# Reading a nanobody interface on a PRC-barrel protein

The target is a PRC-barrel domain-containing protein from a Halanaerobiaceae bacterium, possibly just one domain of it: MLPDDLIGKEVVDLLGKKLGLVKKENIIIEAGSGRVESIIINNDNNKYIIPCNGIRHIGSIVVLIDNAVNFRV

The starting binder is a nanobody: QVQLVESGGGLVQAGASLRLSCAASGSLDSADFSLEGWYRQAPGKQRELVAAIIDEDGSTNYADSVKGRFTISRDRAKNMVYLQMNSLKPEDTAVYYCNFIRLRGGSVNNSWGQGTQVTVSS

This is the structural model for those sequences.
Amino acid sequence: MLPDDLIGKEVVDLLGKKLGLVKKENIIIEAGSGRVESIIINNDNNKYIIPCNGIRHIGSIVVLIDNAVNFRV
Amino acid sequence: QVQLVESGGGLVQAGASLRLSCAASGSLDSADFSLEGWYRQAPGKQRELVAAIIDEDGSTNYADSVKGRFTISRDRAKNMVYLQMNSLKPEDTAVYYCNFIRLRGGSVNNSWGQGTQVTVSS
């Protein structure tokens, strides 16, 4: 997946937790390829690192991920 | 506000089939995003995804443990979501919950049913 596939979309987990909109600065790029490696989001004093394989679906306005607790650091 | 009612649970032998139904009612206006599906919870365990449909494109998601055995489907006209469960195993024993996660105008509405018990004996 590419950064433009994610930017501006709301991150929501399988339990309905809304983590926030994806901004360009939230995206970690795999060196050399330009593909997304992970998304880093801060929400409610928690930091979440969501790898590409944690993404279940990319919709028109939503990025659906596995349960957010799985990505909390 | 959406209301969900599950039915079709019961006690069956290993290898049997069951079909769960979820009837949705209430404020079913168009959503910007909708995830409609089934979760299950066994005693002492966390609630886990079983199967879901993403309304936008009809794509499906299954837990690895049920792939090839369970099939999710829906009837939009009747506001029904179904889970066909084949080749049932004792480890499928749980309370099964219907769940709708809907995003509209930036707000998430997360609706759960009351659950239906599925018990699979060896």

The target site spans a loop from Leu14 to Lys18, a loop from Gly59 to Ile61, and the strand residues His57, Val62 and Leu64. All structures and binding effects here are computed, and none is an experimental result.

Numbering is sequential along each chain, not by an antibody scheme. Each candidate carries binder substitutions and is compared with the reference, the best design so far.

## 1. Ser107Glu

Ser107 in CDR3 grazes target Lys18. What does glutamate do here?

Predicted affinity is essentially unchanged. Although its charge complements lysine, Glu107 finds no lasting partner, and the starting design remains the reference.

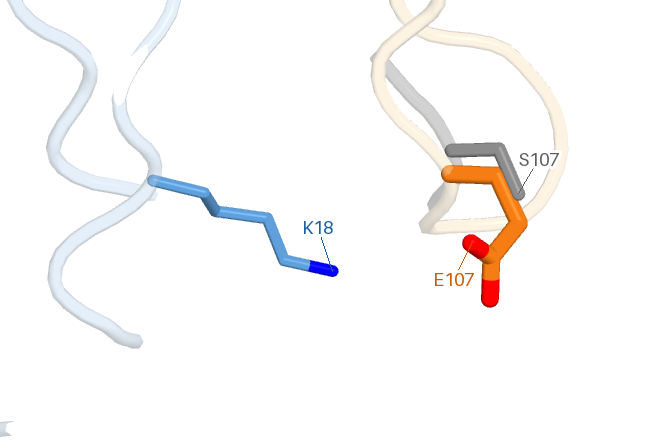
Ser107Glu near target Lys18, with the old side chain gray, the new one orange and target residues blue. The close-ups each come from a single predicted structure, whose polar contacts are dashed; the discussion ignores those that don't recur across predictions.

## 2. Leu35Asp and Ser107Asp

Leu35 in CDR1 rests against target Leu64, while Ser107 skims target Lys18. How do aspartates at both positions fare?

Predicted affinity falls sharply, and the candidate cannot be placed reliably. A charge beside nonpolar Leu64 is the likelier cause, since position 107 tolerates glutamate, but neither substitution is isolated.

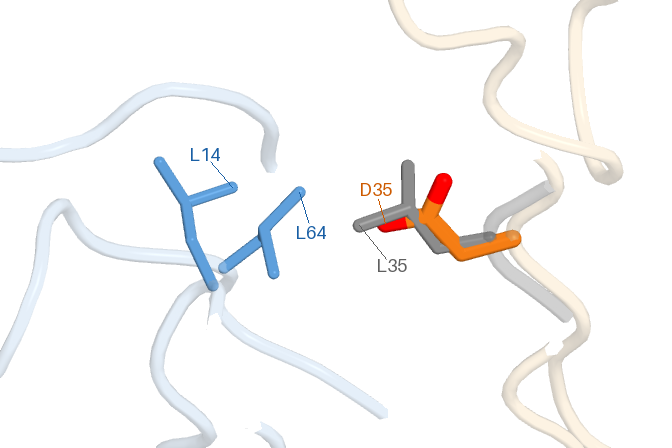
Leu35Asp, overlaid on the reference pose, with target Leu14 and Leu64.

## 3. Ile101Lys

Ile101 in CDR3 lies against target Leu14, Leu15 and Gly16. What follows from lysine?

Predicted affinity is much lower, with no dependable binding arrangement. This greasy loop probably offers little to repay stripping water from a charged amine.

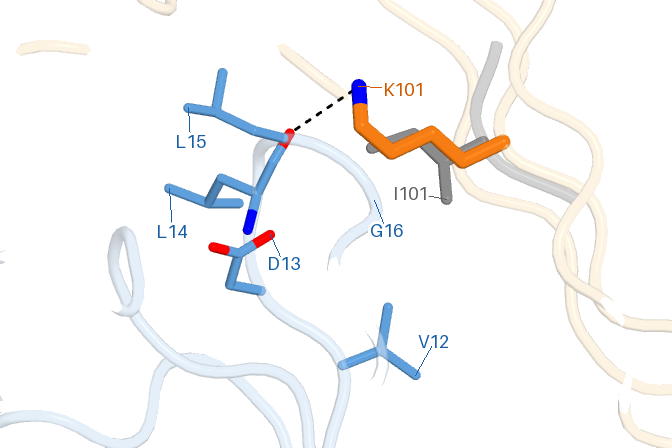
Ile101Lys beside target Val12 through Gly16.

## 4. Phe33Ile and Ile54Lys

Phe33 in CDR1 covers target Val62 and Leu64, and Ile54 in CDR2 meets target His57 and Leu64. What happens with isoleucine and lysine, respectively?

Predicted affinity falls steeply, and the binder's position becomes uncertain. Losing the ring, adding the charge, or both may disrupt this largely nonpolar patch.

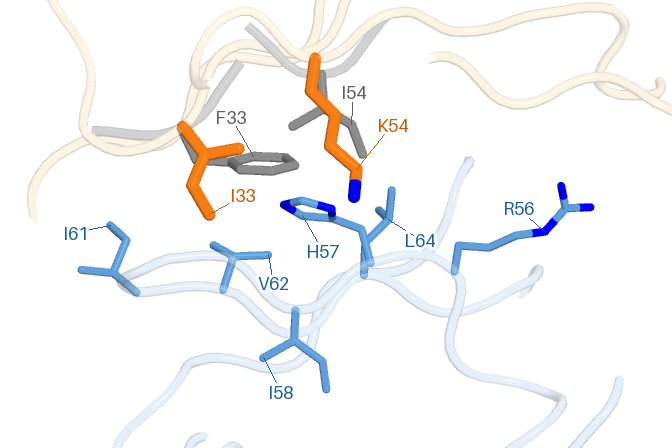
Phe33Ile and Ile54Lys, overlaid on the reference pose, with target His57, Val62 and Leu64.

## 5. Phe33Ile and Ile54Gln

The same residues, over target His57, Val62 and Leu64, now become isoleucine and neutral glutamine. How does this pair compare with the reference?

Again predicted affinity is far lower and no placement is trustworthy. Charge alone therefore seems not to explain the previous result, though the missing ring and polarity at 54 remain entangled.

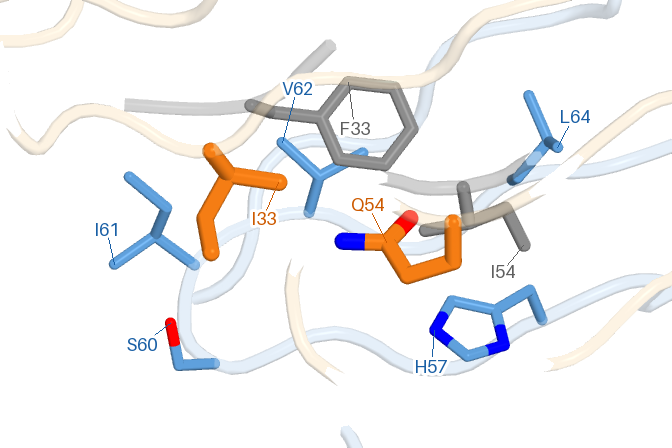
Phe33Ile and Ile54Gln with target His57, Val62 and Leu64.

## 6. Thr60Leu

Binder Thr60 in CDR2 has no regular contact with the target. What is the effect of leucine?

Predicted affinity rises, and this candidate becomes the reference. Leu60 also stays clear of the target, so contacts do not explain the gain.

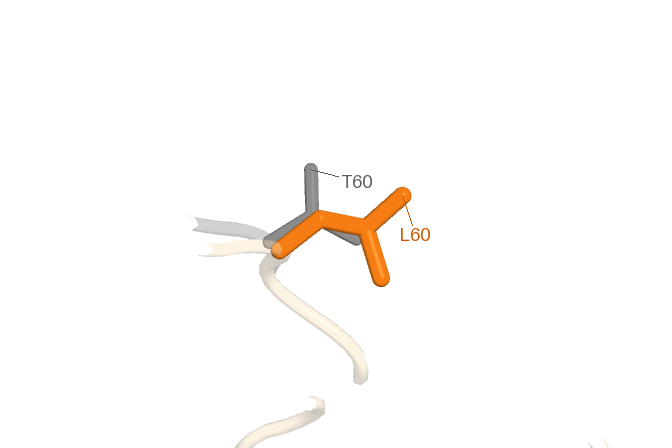
Thr60Leu, with no target residue close enough to draw.

## 7. Ile101Met

How does methionine compare with Ile101 against target Leu14, Leu15 and Gly16?

Predicted affinity is higher, and Met101 joins Leu60 in the reference. It touches Leu14 and Gly16 but not Leu15. Binder Gln46 and the Arg47 backbone gain hydrogen bonds to target Asn67, as does binder Glu56 to target Ser60, while binder Leu35 leaves target Leu64. A flexible, unbranched, nonpolar chain may let the whole binder settle better.

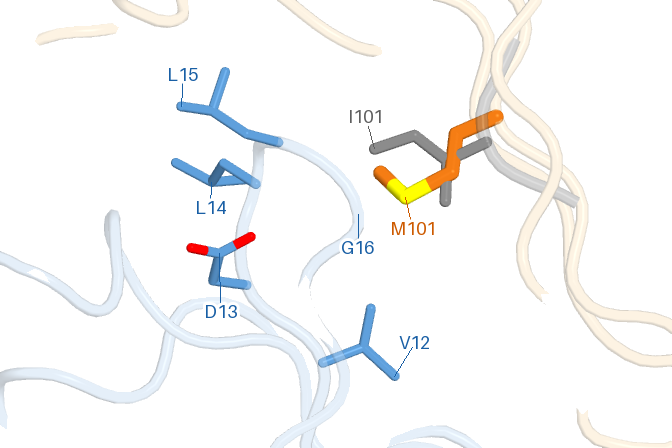
Ile101Met beside target Val12 through Gly16.

## 8. Leu103Arg

Leu103 in CDR3 now only brushes target Lys18, Ile61 and Val62. What does arginine bring?

Predicted affinity drops heavily, and no convincing complex emerges. A positive charge may be unwelcome between a lysine and nonpolar side chains.

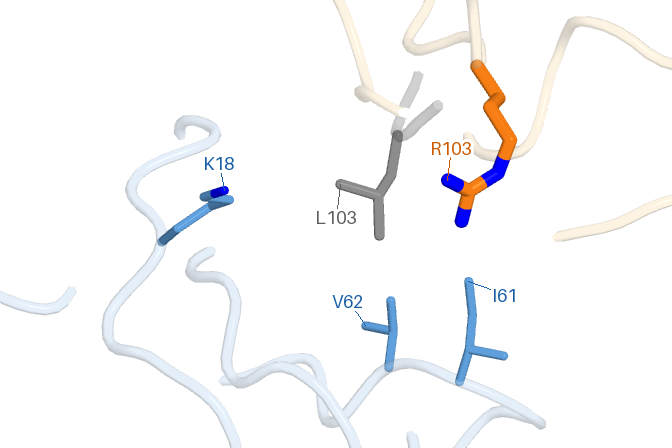
Leu103Arg, overlaid on the reference pose, with target Lys18, Ile61 and Val62.

## 9. Ile54Val and Glu56Arg

Ile54 leans on target His57. Binder Glu56, also in CDR2, touches target Gly59 and hydrogen-bonds to His57 and Ser60. How do valine and arginine perform?

The candidate's predicted affinity is much lower. Val54 still reaches His57, but the new arginine holds nothing. Binder Leu35 regains target Leu64 as Phe33 loses it. The missing hydrogen bonds are a plausible cause, though the smaller valine may contribute.

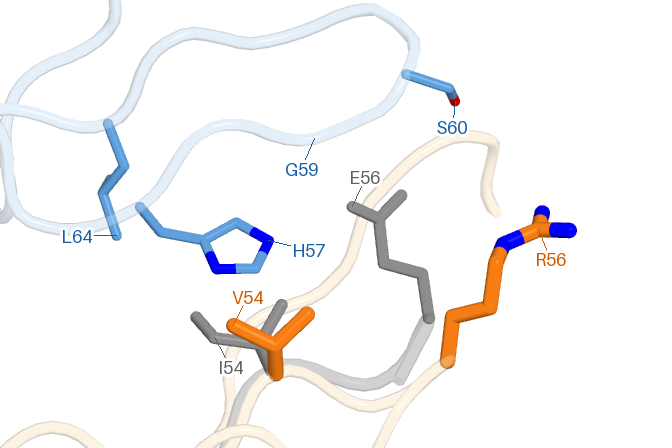
Ile54Val and Glu56Arg with target His57, Gly59, Ser60 and Leu64.

## 10. Ser107Glu

Ser107 still grazes target Lys18. What does glutamate do in the current reference?

Predicted affinity holds level, and serine stays. Glu107 merely skims Lys18, probably remaining too exposed to water for charge pairing to matter.

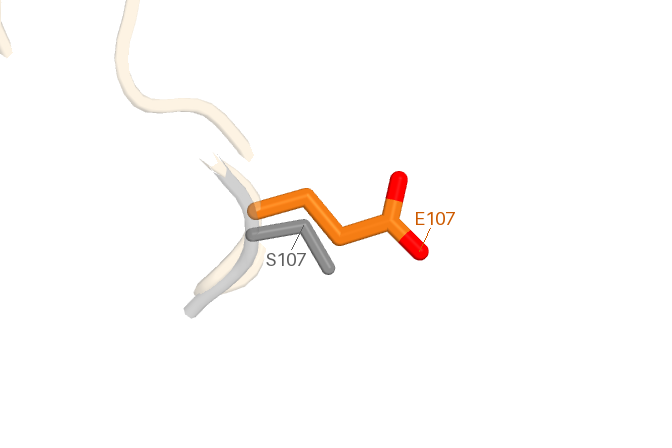
Ser107Glu, with no target residue close enough to draw.

## 11. Asp55Leu

Asp55 in CDR2 has no persistent partner on the target. How does leucine fare?

Predicted affinity hardly moves, so the reference stands. Leu55 makes no lasting contact either. Binder Ser59 replaces Glu56 in hydrogen bonding to target His57, perhaps an even trade.

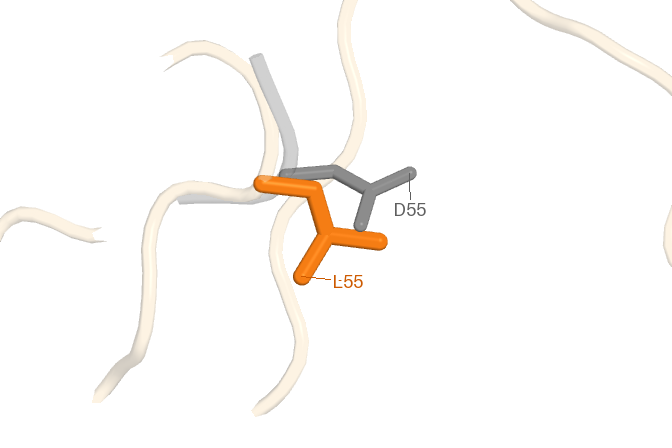
Asp55Leu, with no target residue close enough to draw.

## 12. Ala31Gly and Phe33Tyr

In CDR1, Ala31 sits clear of the target, while Phe33 touches target Ile61, Val62 and Leu64. What comes of glycine and tyrosine?

Predicted affinity rises, and both substitutions enter the reference. Gly31 remains out of contact. Tyr33 lies against target His57 and Val62 and hydrogen-bonds to the histidine. Binder Asp57 also bonds to His57, and binder Asn61 meets target Arg56. Meanwhile, binder Glu56 gives up bonds to His57 and Ser60, and Met101 leaves target Leu14. A ring with a hydroxyl plausibly suits this partly polar patch, but glycine's share cannot be separated.

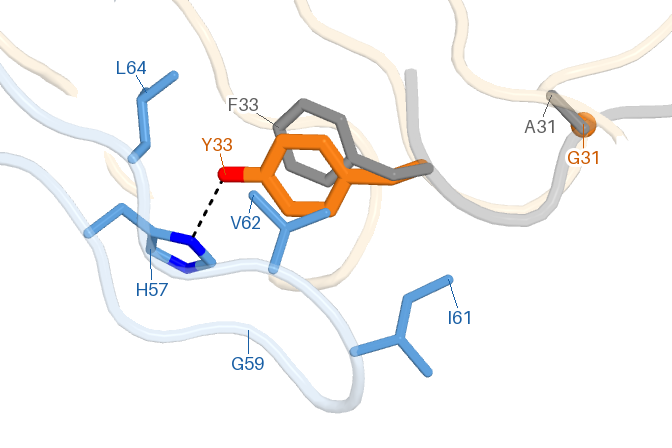
Ala31Gly and Phe33Tyr with target His57, Ile61, Val62 and Leu64.

## 13. Leu103Arg

Leu103 lightly touches target Ile61 and Val62. How does arginine behave with Tyr33 present?

Predicted affinity is far lower. Arg103 contacts Ile61 and hydrogen-bonds to the backbone of target Gly8, but the binder shifts. Despite fresh contacts elsewhere, Tyr33 loses target His57 and binder Asp32 loses Ile61. Accommodating arginine seems to cost more than it returns.

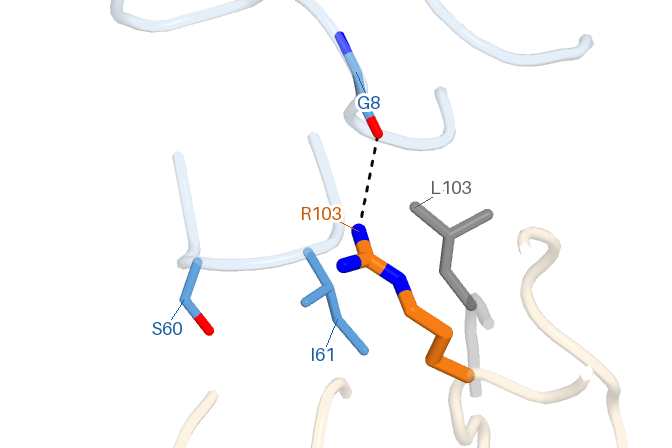
Leu103Arg with target Gly8, Ser60 and Ile61, the reference overlaid on the new pose.

## 14. Ser59Tyr

Binder Ser59 in CDR2 just reaches target His57. What does tyrosine do?

Predicted affinity falls a long way, leaving no credible placement. The ring may crowd the binder residues already gathered around His57.

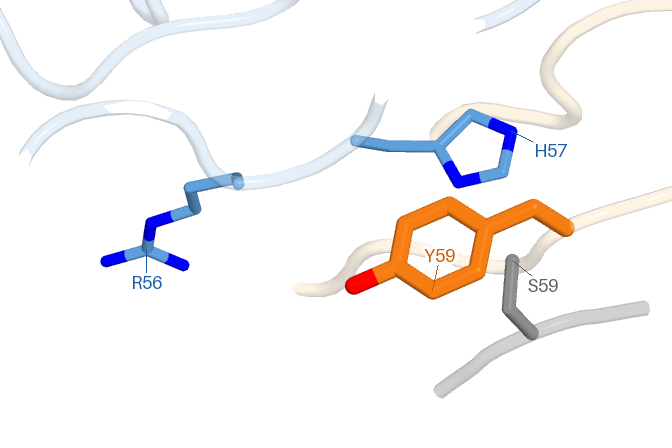
Ser59Tyr with target Arg56 and His57.

## 15. Leu103Tyr

What if tyrosine replaces Leu103, at the fringe of target Ile61 and Val62?

Predicted affinity stays about the same, and leucine is retained. Tyr103 touches target Glu10, Val12, Ile61 and Val62 and hydrogen-bonds to Glu10. The extra contacts bring no evident gain, but suggest that arginine's problem is charge more than bulk.

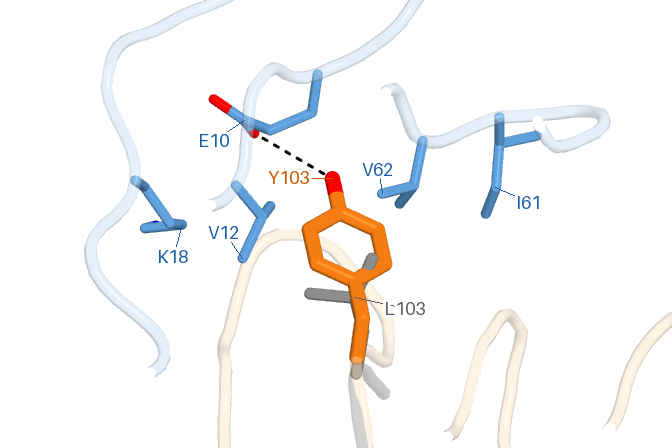
Leu103Tyr with target Glu10, Val12, Ile61 and Val62.

## 16. Leu103Val

How does the smaller valine compare with Leu103 beside target Ile61 and Val62?

Predicted affinity is similar, leaving the reference in place. Val103 rests on Val62, binder Tyr33 picks up Ile61, and Met101 gains target Leu14 and Gly16. Uncharged side chains of quite different sizes appear acceptable.

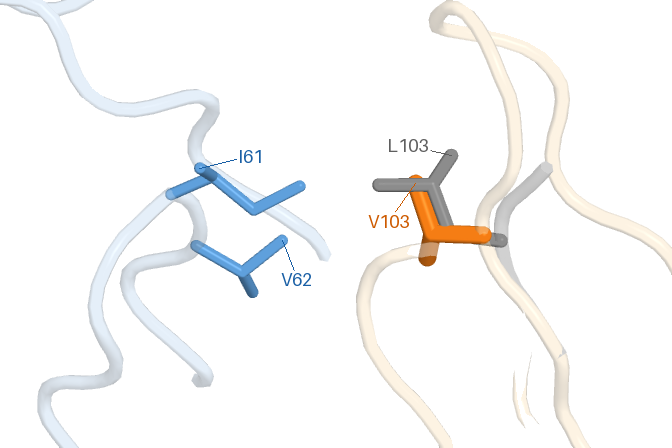
Leu103Val with target Ile61 and Val62.

## 17. Ile54Thr

Ile54 sits against target His57. What results from threonine, also branched but smaller and polar?

Predicted affinity is much lower. Thr54 keeps the contact, while the Arg47 backbone loses its bond to target Asn67. Nearby contacts explain little, but every smaller or more polar replacement accompanies a loss, suggesting that isoleucine's nonpolar bulk matters.

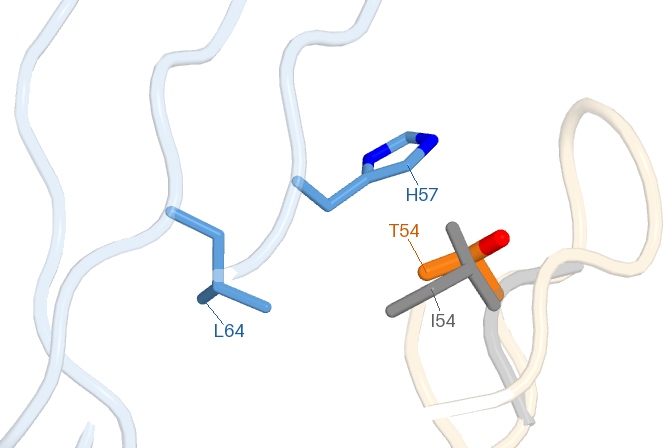
Ile54Thr with target His57 and Leu64.

## 18. Ser30Gly and Leu103Arg

Ser30 in CDR1 lacks regular target contact, and Leu103 brushes target Ile61 and Val62. How do glycine and arginine fare together?

Predicted affinity falls sharply. Gly30 stays out of contact and Arg103 touches Ile61, but the binder moves, parting Tyr39 from target Leu14 and Arg47 from target Asn67. Arginine is the probable cause, given its effect alone.

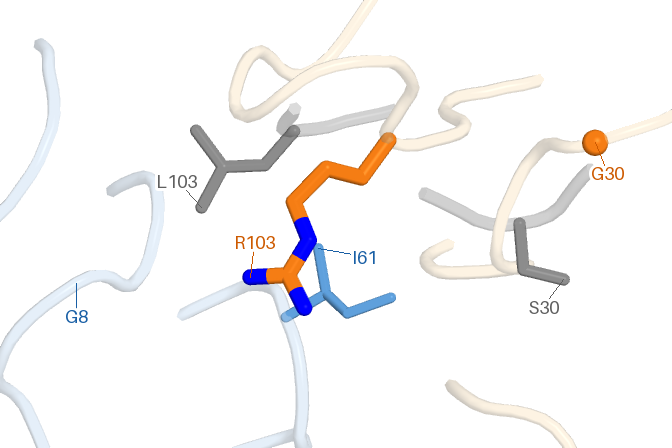
Ser30Gly and Leu103Arg with target Gly8 and Ile61, the reference overlaid on the new pose.

## What the predictions favor

The best design is candidate 12, carrying Ala31Gly, Phe33Tyr, Thr60Leu and Ile101Met: QVQLVESGGGLVQAGASLRLSCAASGSLDSGDYSLEGWYRQAPGKQRELVAAIIDEDGSLNYADSVKGRFTISRDRAKNMVYLQMNSLKPEDTAVYYCNFMRLRGGSVNNSWGQGTQVTVSS

Its predicted affinity is far higher than the starting design's, and its interface is modelled with confidence.

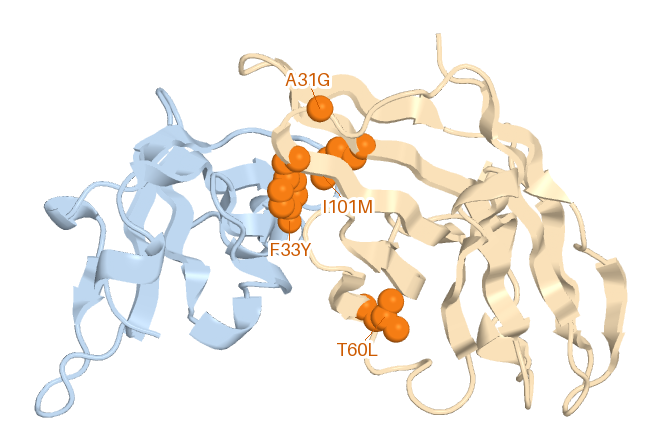
The final complex, with the target pale blue, the binder pale orange and side chains differing from the start as orange spheres.

Around target His57, the predictions favor an aromatic hydrogen-bonding residue at binder 33, isoleucine at 54, aspartate at 57 and a small residue at 59. Binder Glu56 holds the backbone of target Ser60, and Asp32 covers target Ile61.

From target Val12 to Gly16, they favor nonpolar surfaces: binder Tyr39, Leu49, Val108, Trp112 and a flexible Met101, which finally rests on Val12. Binder Tyr39 and Asn110 also hydrogen-bond to this stretch's backbone. Further hydrogen bonds join binder Gln46, Arg47, Tyr62 and Gly106 to target Asn70, Asn67, Arg56 and Lys18, respectively. Leu60 helps for reasons the contacts leave open.

The predictions disfavor lysine at binder 101, arginine at 103, tyrosine at 59 and threonine at 54. Aspartate at 35, isoleucine at 33 and arginine at 56 are suspect, though never tested alone. Leucine at 55, glutamate at 107 and tyrosine or valine at 103 are tolerated without predicted benefit.